Shaping a nanobody against a Lactococcus DUF4649 family protein

The target is a DUF4649 family protein from Lactococcus: MLKLKIRMTNGGTYDDEFENVSEFVSLMLDDFPPMDDADEILDVEIDGEKYEFSGTANELYYELVNKK

The starting binder is a nanobody: QVQLQESGGGLVQAGGSLRLSCATSTHISKRWVMAWFRQAPGKEREFVAVLILIEDSTDYANSVKNRFTISRDNAKNTVYLQMNSLKPEDTAVYYCAAGRYDDLGDYYTGDYNWGQGTQVTVSS

Here is the predicted structure of the unmutated complex.
């Protein structure tokens, strides 16, 4: 279970969750993705544990695609 | 491209109920706005209901308020329209619609991604 807190580039924040890292990686490549590459990632939780990360959704994508 | 497939339409007597389903091809993100519209023969497509996931809020056309309920299954890529106390004037093709919260200027007339539609016919 991957849980994220996202800040949209136009201001608002929301939480979303994904079954796993593989689902998140696949969805970020979709034509209708769950967030914008430039959105800020405010918090990351993987399988109930805080994952230390700071950056954009695109940066998180590249960090996670290499961990699988 | 997100694909939307409606189901659950059919013929029902006035006063009856139907539940429409809209299956999406991908995860329904909190960033999405999901809606139902309908189009009767010779009329323009009209707003029925909207679910705004970021706000956890819904809204309805006055003609269906208190009779129709939009919802989703949190565990599935599916949105529902529960239609109760159906009337002959509810006869239409019903369309599922999906857009992103920050891409739509107006939830009631916005440029959504559209399904193929499902026919609902209410007999008197």
């Amino acid at each position: 279970m991957l849980k994220l807190k996202i800040r949209m580039t136009n201001g608002g924040t929301y939480d979303d969750e994904f079954e796993n890292v593989s689902e998140f990686v696949s969805l970020m490549l979709d034509d209708f993705p769950p967030m914008d590459d430039a959105d800020e990632i405010l918090d990351v939780e993987i399988d109930g544990e805080k994952y230390e990360f700071s950056g954009t959704a695109n940066e998180l994508y590249y960090e996670l695609v290499n961990k699988k | 491209q997100v694909q939307l497939q409606e189901s659950g339409g059919g013929l029902v007597q006035a006063g009856g109920s139907l539940r429409l389903s809209c299956a999406t091809s991908t995860h329904i993100s909190k960033r999405w706005v999901m809606a139902w519209f309908r189009q009767a023969p010779g009329k323009e497509r009209e707003f029925v209901a909207v679910l705004i996931l970021i706000e956890d809020s819904t809204d309805y056309a006055n003609s269906v308020k208190n009779r129709f309920t939009i919802s989703r299954d949190n565990a599935k890529n599916t949105v529902y329209l529960q239609m109760n106390s159906l009337k002959p004037e509810d006869t239409a093709v019903y369309y599922c619609a999906a857009g992103r919260y920050d891409d739509l200027g107006d939830y009631y007339t916005g440029d959504y991604n559209w399904g193929q539609g499902t026919q609902v016919t209410v007999s008197s």

Residues are numbered sequentially along each chain, not by an antibody scheme. All structures and binding changes here are computed, and none is confirmed by measurement.

The starting design sits with CDR1 across the target's strand residues Met8, Tyr14, Asp16 and Phe18, reaching the helical Leu27. CDR2 also touches Met8 and Tyr14, while CDR1 and CDR3 both meet a target loop carrying Phe32 and Asp36. Each step mutates the template, meaning the best design so far.

Step 1. H27N replaces a CDR1 histidine that packs against the target's Phe18 and Leu27. This variant is predicted to bind more strongly than the template. Asn27 hydrogen bonds to the target's Glu23 and binder Arg31 gains contact with target Pro34, although binder Ser29 loses two hydrogen bonds. A small amide probably suits the neighboring carboxylate. H27N is carried forward.

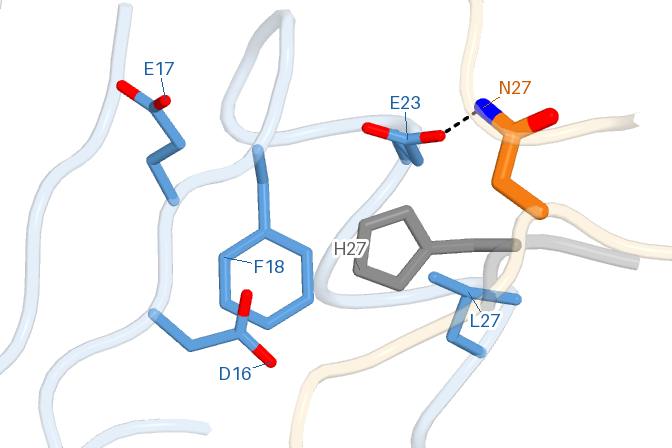
H27N near target Phe18, Glu23 and Leu27, with the old side chain gray, the new one orange and target residues blue. Throughout, dashed lines are the polar contacts of just the one model drawn; the description keeps to bonds found in a majority of the models.

Step 2. S29N and R31N alter CDR1. Ser29 rests on the target's Pro34; Arg31 lies against Met8, Tyr14 and Pro34, hydrogen bonds to Tyr14, and forms salt bridges with Asp36 and Asp39. The predicted verdict is greatly reduced binding. No reliable pose emerges. Losing the salt bridges is a plausible cause, but the two mutations cannot be separated.

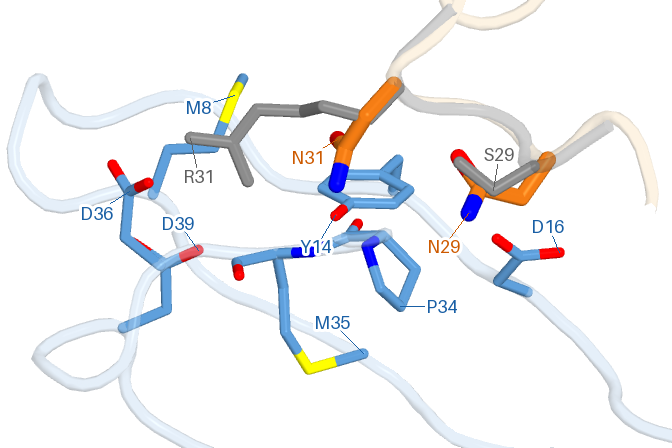
S29N and R31N laid onto the earlier pose, near target Tyr14, Pro34, Asp36 and Asp39.

Step 3. K30I removes a CDR1 lysine that lies along the target's Tyr14 and Asp16, hydrogen bonds to the Asp15 backbone, and bonds through its own backbone to Asp16. The variant shows far poorer predicted binding. Its placement is uncertain. A branched, uncharged side chain probably fits this acidic strand badly.

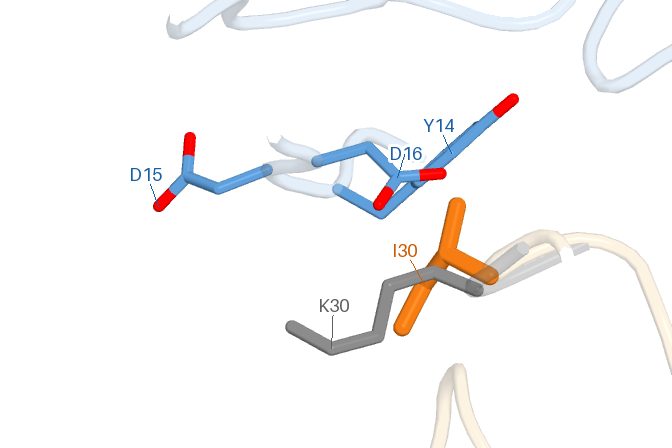
K30I laid onto the earlier pose, beside target Tyr14, Asp15 and Asp16.

Step 4. I54M changes the CDR2 residue that packs against the target's Met8 and Tyr14. The bottom line is poorer computed binding. Methionine touches the same pair, so the contacts do not explain the loss; isoleucine's more rigid shape may fit better.

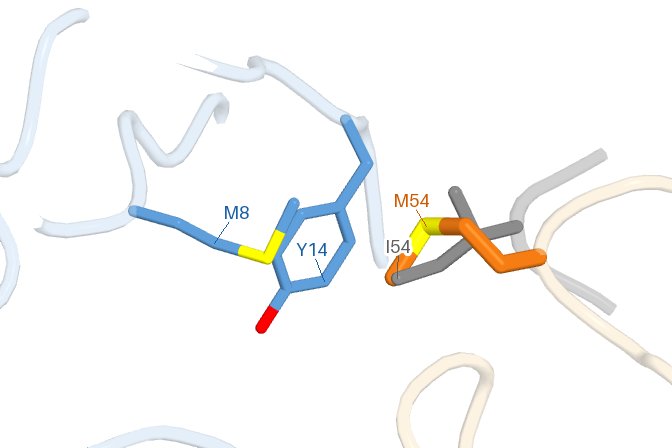
I54M beside target Met8 and Tyr14.

Step 5. D102E lengthens a CDR3 acid that sits near the like charge of the target's Asp36. Introducing it is expected to lower binding. Glu102 stays close to Asp36, so the repulsion presumably persists, and binder Lys30 loses its backbone hydrogen bond to target Asp16.

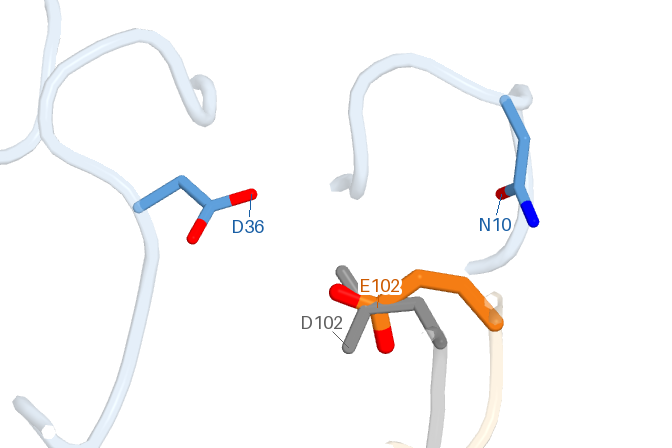
D102E near target Asn10 and Asp36.

Step 6. I54G strips away the CDR2 side chain resting on the target's Met8 and Tyr14. Modelled binding deteriorates against the template. Gly54 makes no lasting contact, and other contacts rearrange, with binder Lys30 losing its bond to the target's Asp15 backbone. Gains elsewhere apparently cannot replace the hydrophobic packing.

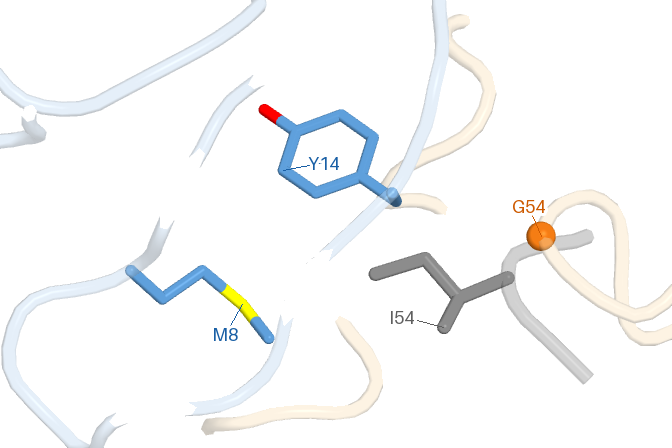
I54G beside target Met8 and Tyr14.

Step 7. R100S shortens a CDR3 arginine that touches the target's Phe32 and forms a salt bridge with Asp36. This variant is predicted to be a weaker binder. Ser100 still meets Phe32, but both its position and binder Arg31 lose their bridges to Asp36, suggesting that the charge matters.

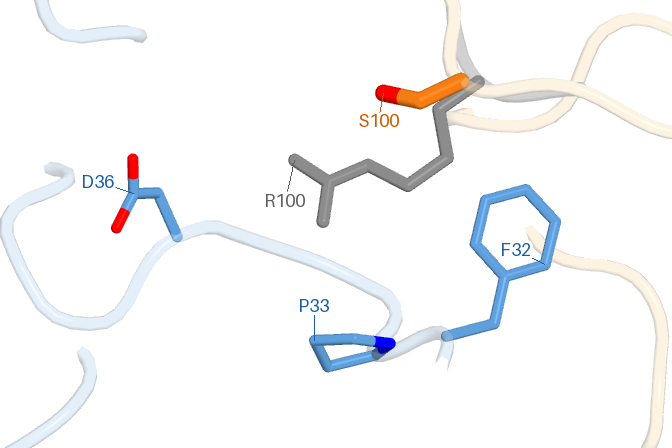
R100S near target Phe32, Pro33 and Asp36.

Step 8. R31F puts an aromatic ring in place of the CDR1 arginine that spans the target's Met8, Tyr14, Pro34, Asp36 and Asp39. The computed verdict is sharply reduced binding. No convincing complex forms. Phenylalanine could offer packing, but it cannot pair with the aspartates, which likely explains the loss.

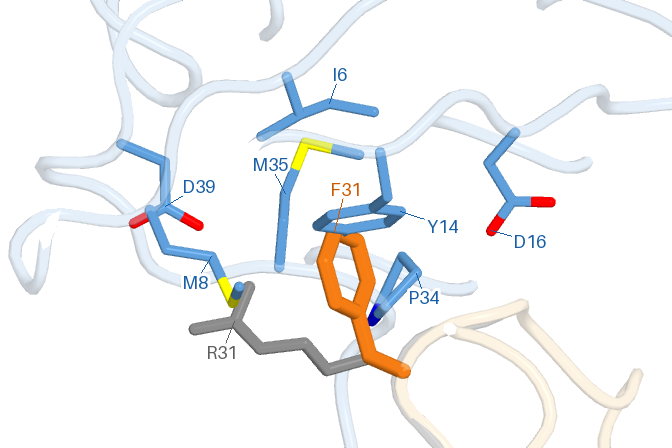
R31F laid onto the earlier pose, near target Met8, Tyr14, Pro34 and Asp39.

Step 9. T26M and R31W change CDR1's Thr26, which grazes the target's Leu27 and Asp30, and the salt-bridging Arg31. The variant shows much poorer predicted binding. No dependable pose is found. This agrees with step 8, though Met26 may contribute.

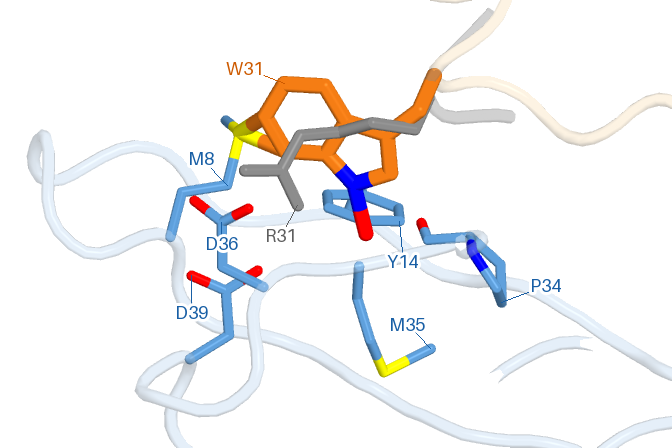
R31W near target Met8, Tyr14, Asp36 and Asp39.

Step 10. G99M adds a side chain to a CDR3 position that only brushes the target's Phe32. The bottom line is essentially unaffected binding in the model. Met99 makes equally little contact, so its bulk seems to go unused. The template keeps glycine.

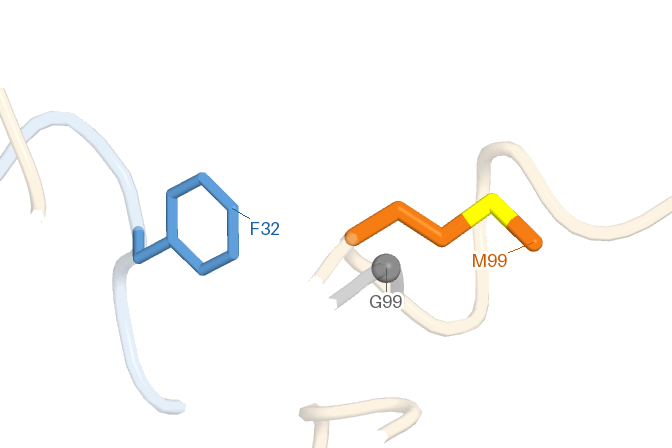
G99M near target Phe32.

Step 11. T26P replaces the CDR1 threonine at the edge of the target's Leu27 and Asp30. Introducing it is expected to leave binding about the same. Pro26 packs against Leu27, and binder Arg100 gains a hydrogen bond to the target's Pro33 backbone. These additions bring no clear benefit, and Thr26 stays.

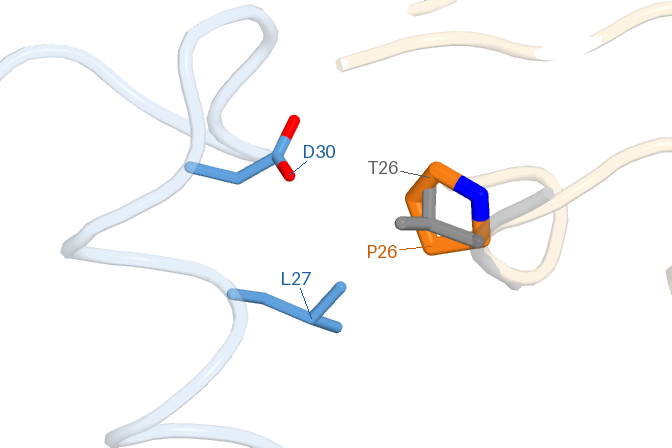
T26P beside target Leu27 and Asp30.

Step 12. N113W enlarges a CDR3 residue in marginal contact with the target's Phe32. Predicted binding falls below that of the template. The tryptophan finds no steady partner, and the contacts offer little explanation for the decline.

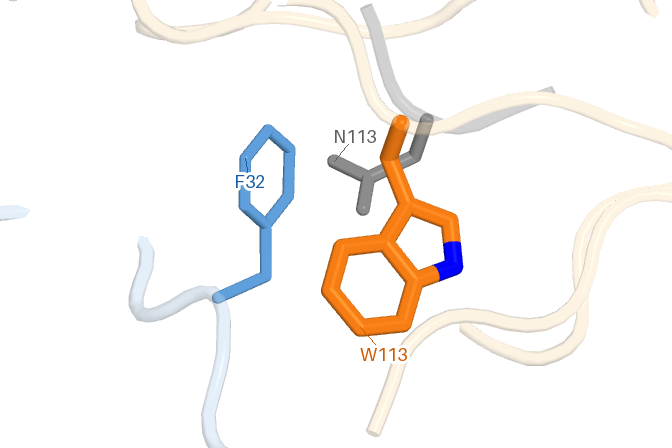
N113W near target Phe32.

Step 13. G99T and D102Y change CDR3's Gly99, just within reach of the target's Phe32, and Asp102, near its Asp36. This variant is predicted to be a stronger binder. Thr99 still only grazes Phe32, Tyr102 makes no stable contact, and binder Arg100 bonds to the target's Pro33 backbone. Relief of charge repulsion is a reasonable inference, but neither mutation is tested alone. Both enter the template.

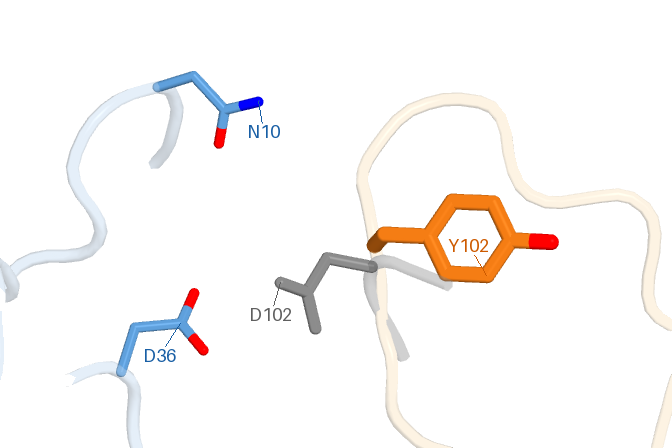
D102Y near target Asn10 and Asp36.

Step 14. N27Y removes CDR1's hydrogen bond to the target's Glu23, while R100D reverses the charge of a CDR3 residue engaging Phe32, Pro33 and Asp36. The predicted verdict is greatly reduced binding. The binder has no well-defined placement. An acid facing Asp36 is probably unfavorable, although the bulky Tyr27 may share the cost.

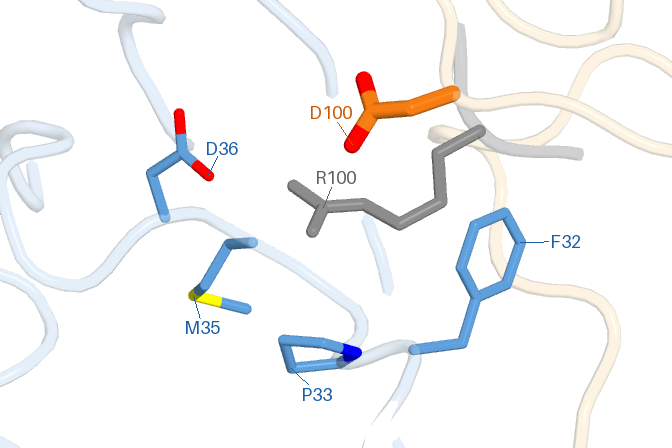
R100D near target Phe32, Pro33 and Asp36.

Step 15. S29H enlarges the CDR1 serine that touches only the target's Pro34. The variant shows better computed binding. His29 hydrogen bonds to the target's Asp16 and Glu23 and packs against Asp16, Phe18, Leu27 and Pro34; binder Asn27 also gains a bond to target Glu19. The polar ring seems to fill a space between strand, helix and loop while satisfying its acids. S29H is carried forward.

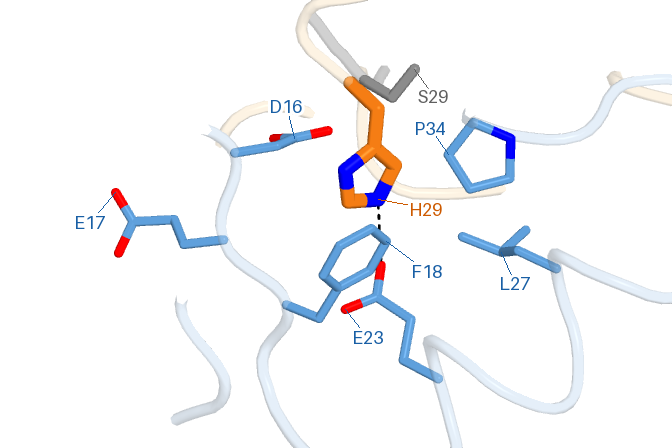
S29H among target Asp16, Phe18, Glu23, Leu27 and Pro34.

Step 16. I54V trims the CDR2 residue on the target's Met8 and Tyr14, and A98T enlarges a CDR3 residue skimming Phe32. The bottom line is poorer predicted binding. Thr98 now packs against Phe32, but Val54 reaches only Tyr14. Losing Met8 may be the cost, though the pair leaves this unresolved.

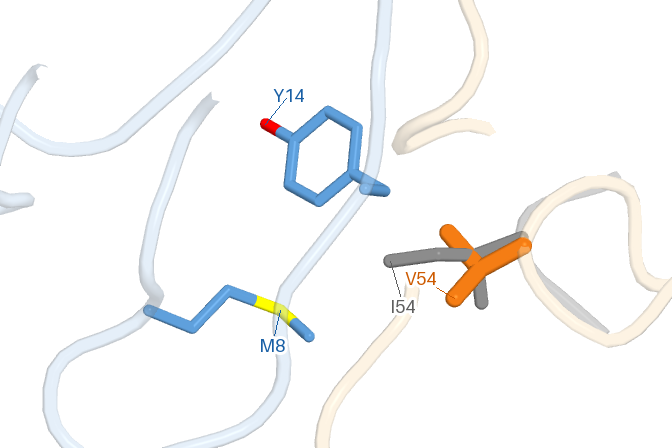
I54V beside target Met8 and Tyr14.

Step 17. R31K and Y101F are conservative mutations. CDR1's Arg31 touches the target's Met8 and Tyr14 and bridges to Asp36 and Asp39; CDR3's Tyr101 rests on Met8. Introducing both is expected to lower binding sharply. All these contacts survive, so they do not explain the result. Arginine's geometry, tyrosine's hydroxyl or both may matter.

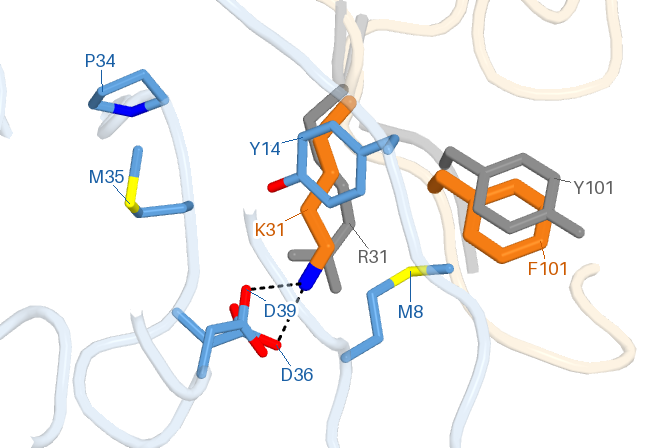
R31K and Y101F near target Met8, Tyr14, Asp36 and Asp39.

Step 18. H29S removes the CDR1 ring lodged among the target's Asp16, Phe18, Glu23, Leu27 and Pro34, and T99A trims a CDR3 residue grazing Phe32. Modelled binding deteriorates steeply. The pose shifts, Ser29 holds no steady contact, and binder Asn27 loses its bonds to target Glu19 and Glu23. Step 15 points to the missing histidine, though Ala99 may contribute.

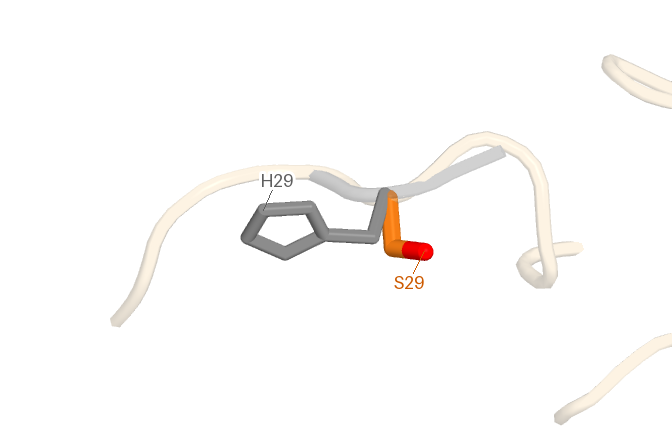
H29S with the old binder laid onto the new pose, where no target residue is close enough to be drawn.

Step 19. T26G and N113S shrink CDR1's Thr26, now packed against the target's Leu27, and CDR3's Asn113, at the fringe of Phe32. This variant is predicted to be a much weaker binder. Neither new residue keeps a steady contact. Lost packing and a looser CDR1 are possible causes, but the effects cannot be assigned separately.

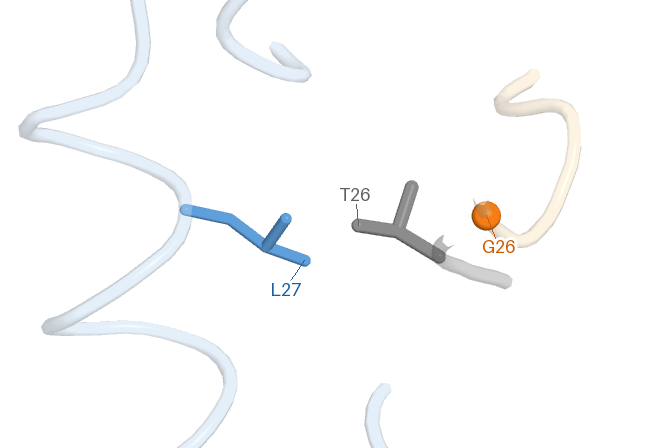
T26G beside target Leu27.

The best design comes from step 15 and carries H27N, S29H, G99T and D102Y. It has a confidently modelled interface and is predicted to bind far better than the start.

Its sequence is: QVQLQESGGGLVQAGGSLRLSCATSTNIHKRWVMAWFRQAPGKEREFVAVLILIEDSTDYANSVKNRFTISRDNAKNTVYLQMNSLKPEDTAVYYCAATRYYDLGDYYTGDYNWGQGTQVTVSS

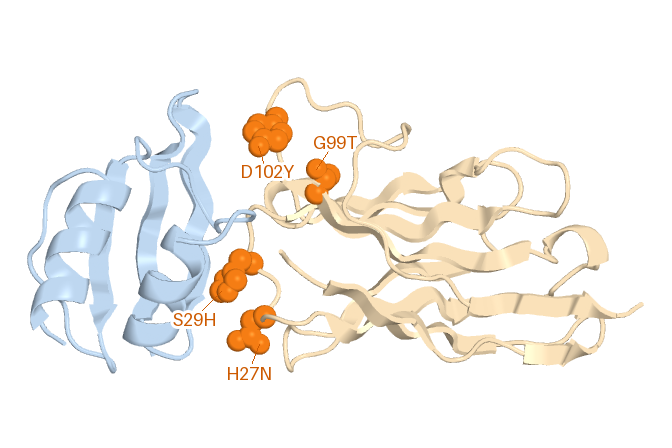
The final complex, with the target pale blue, the binder pale orange and side chains that differ from the start as orange spheres.

For this acidic target with hydrophobic patches, the predictions favor a binder anchored by CDR1. They favor a small hydrogen-bonding Asn27 facing the target's Glu19 and Glu23, a polar His29 ring between its strand and helix, and a long, basic Lys30 along its Tyr14 to Asp16. Binder Arg31 and Arg100 supply positive charge to target Asp36, with Arg31 also reaching Asp39. Binder Ile54 is the preferred shape among those tried on target Met8 and Tyr14, with binder Tyr101 alongside, while binder Val2 and Trp32 cover target Phe32.

The predictions argue against neutralizing binder positions 30, 31 or 100, placing acids near target Asp36, and shrinking binder positions 29 or 54. Extra bulk at binder positions 99 and 113 earns nothing by itself, and even conservative mutations around Arg31 and Tyr101 call for caution.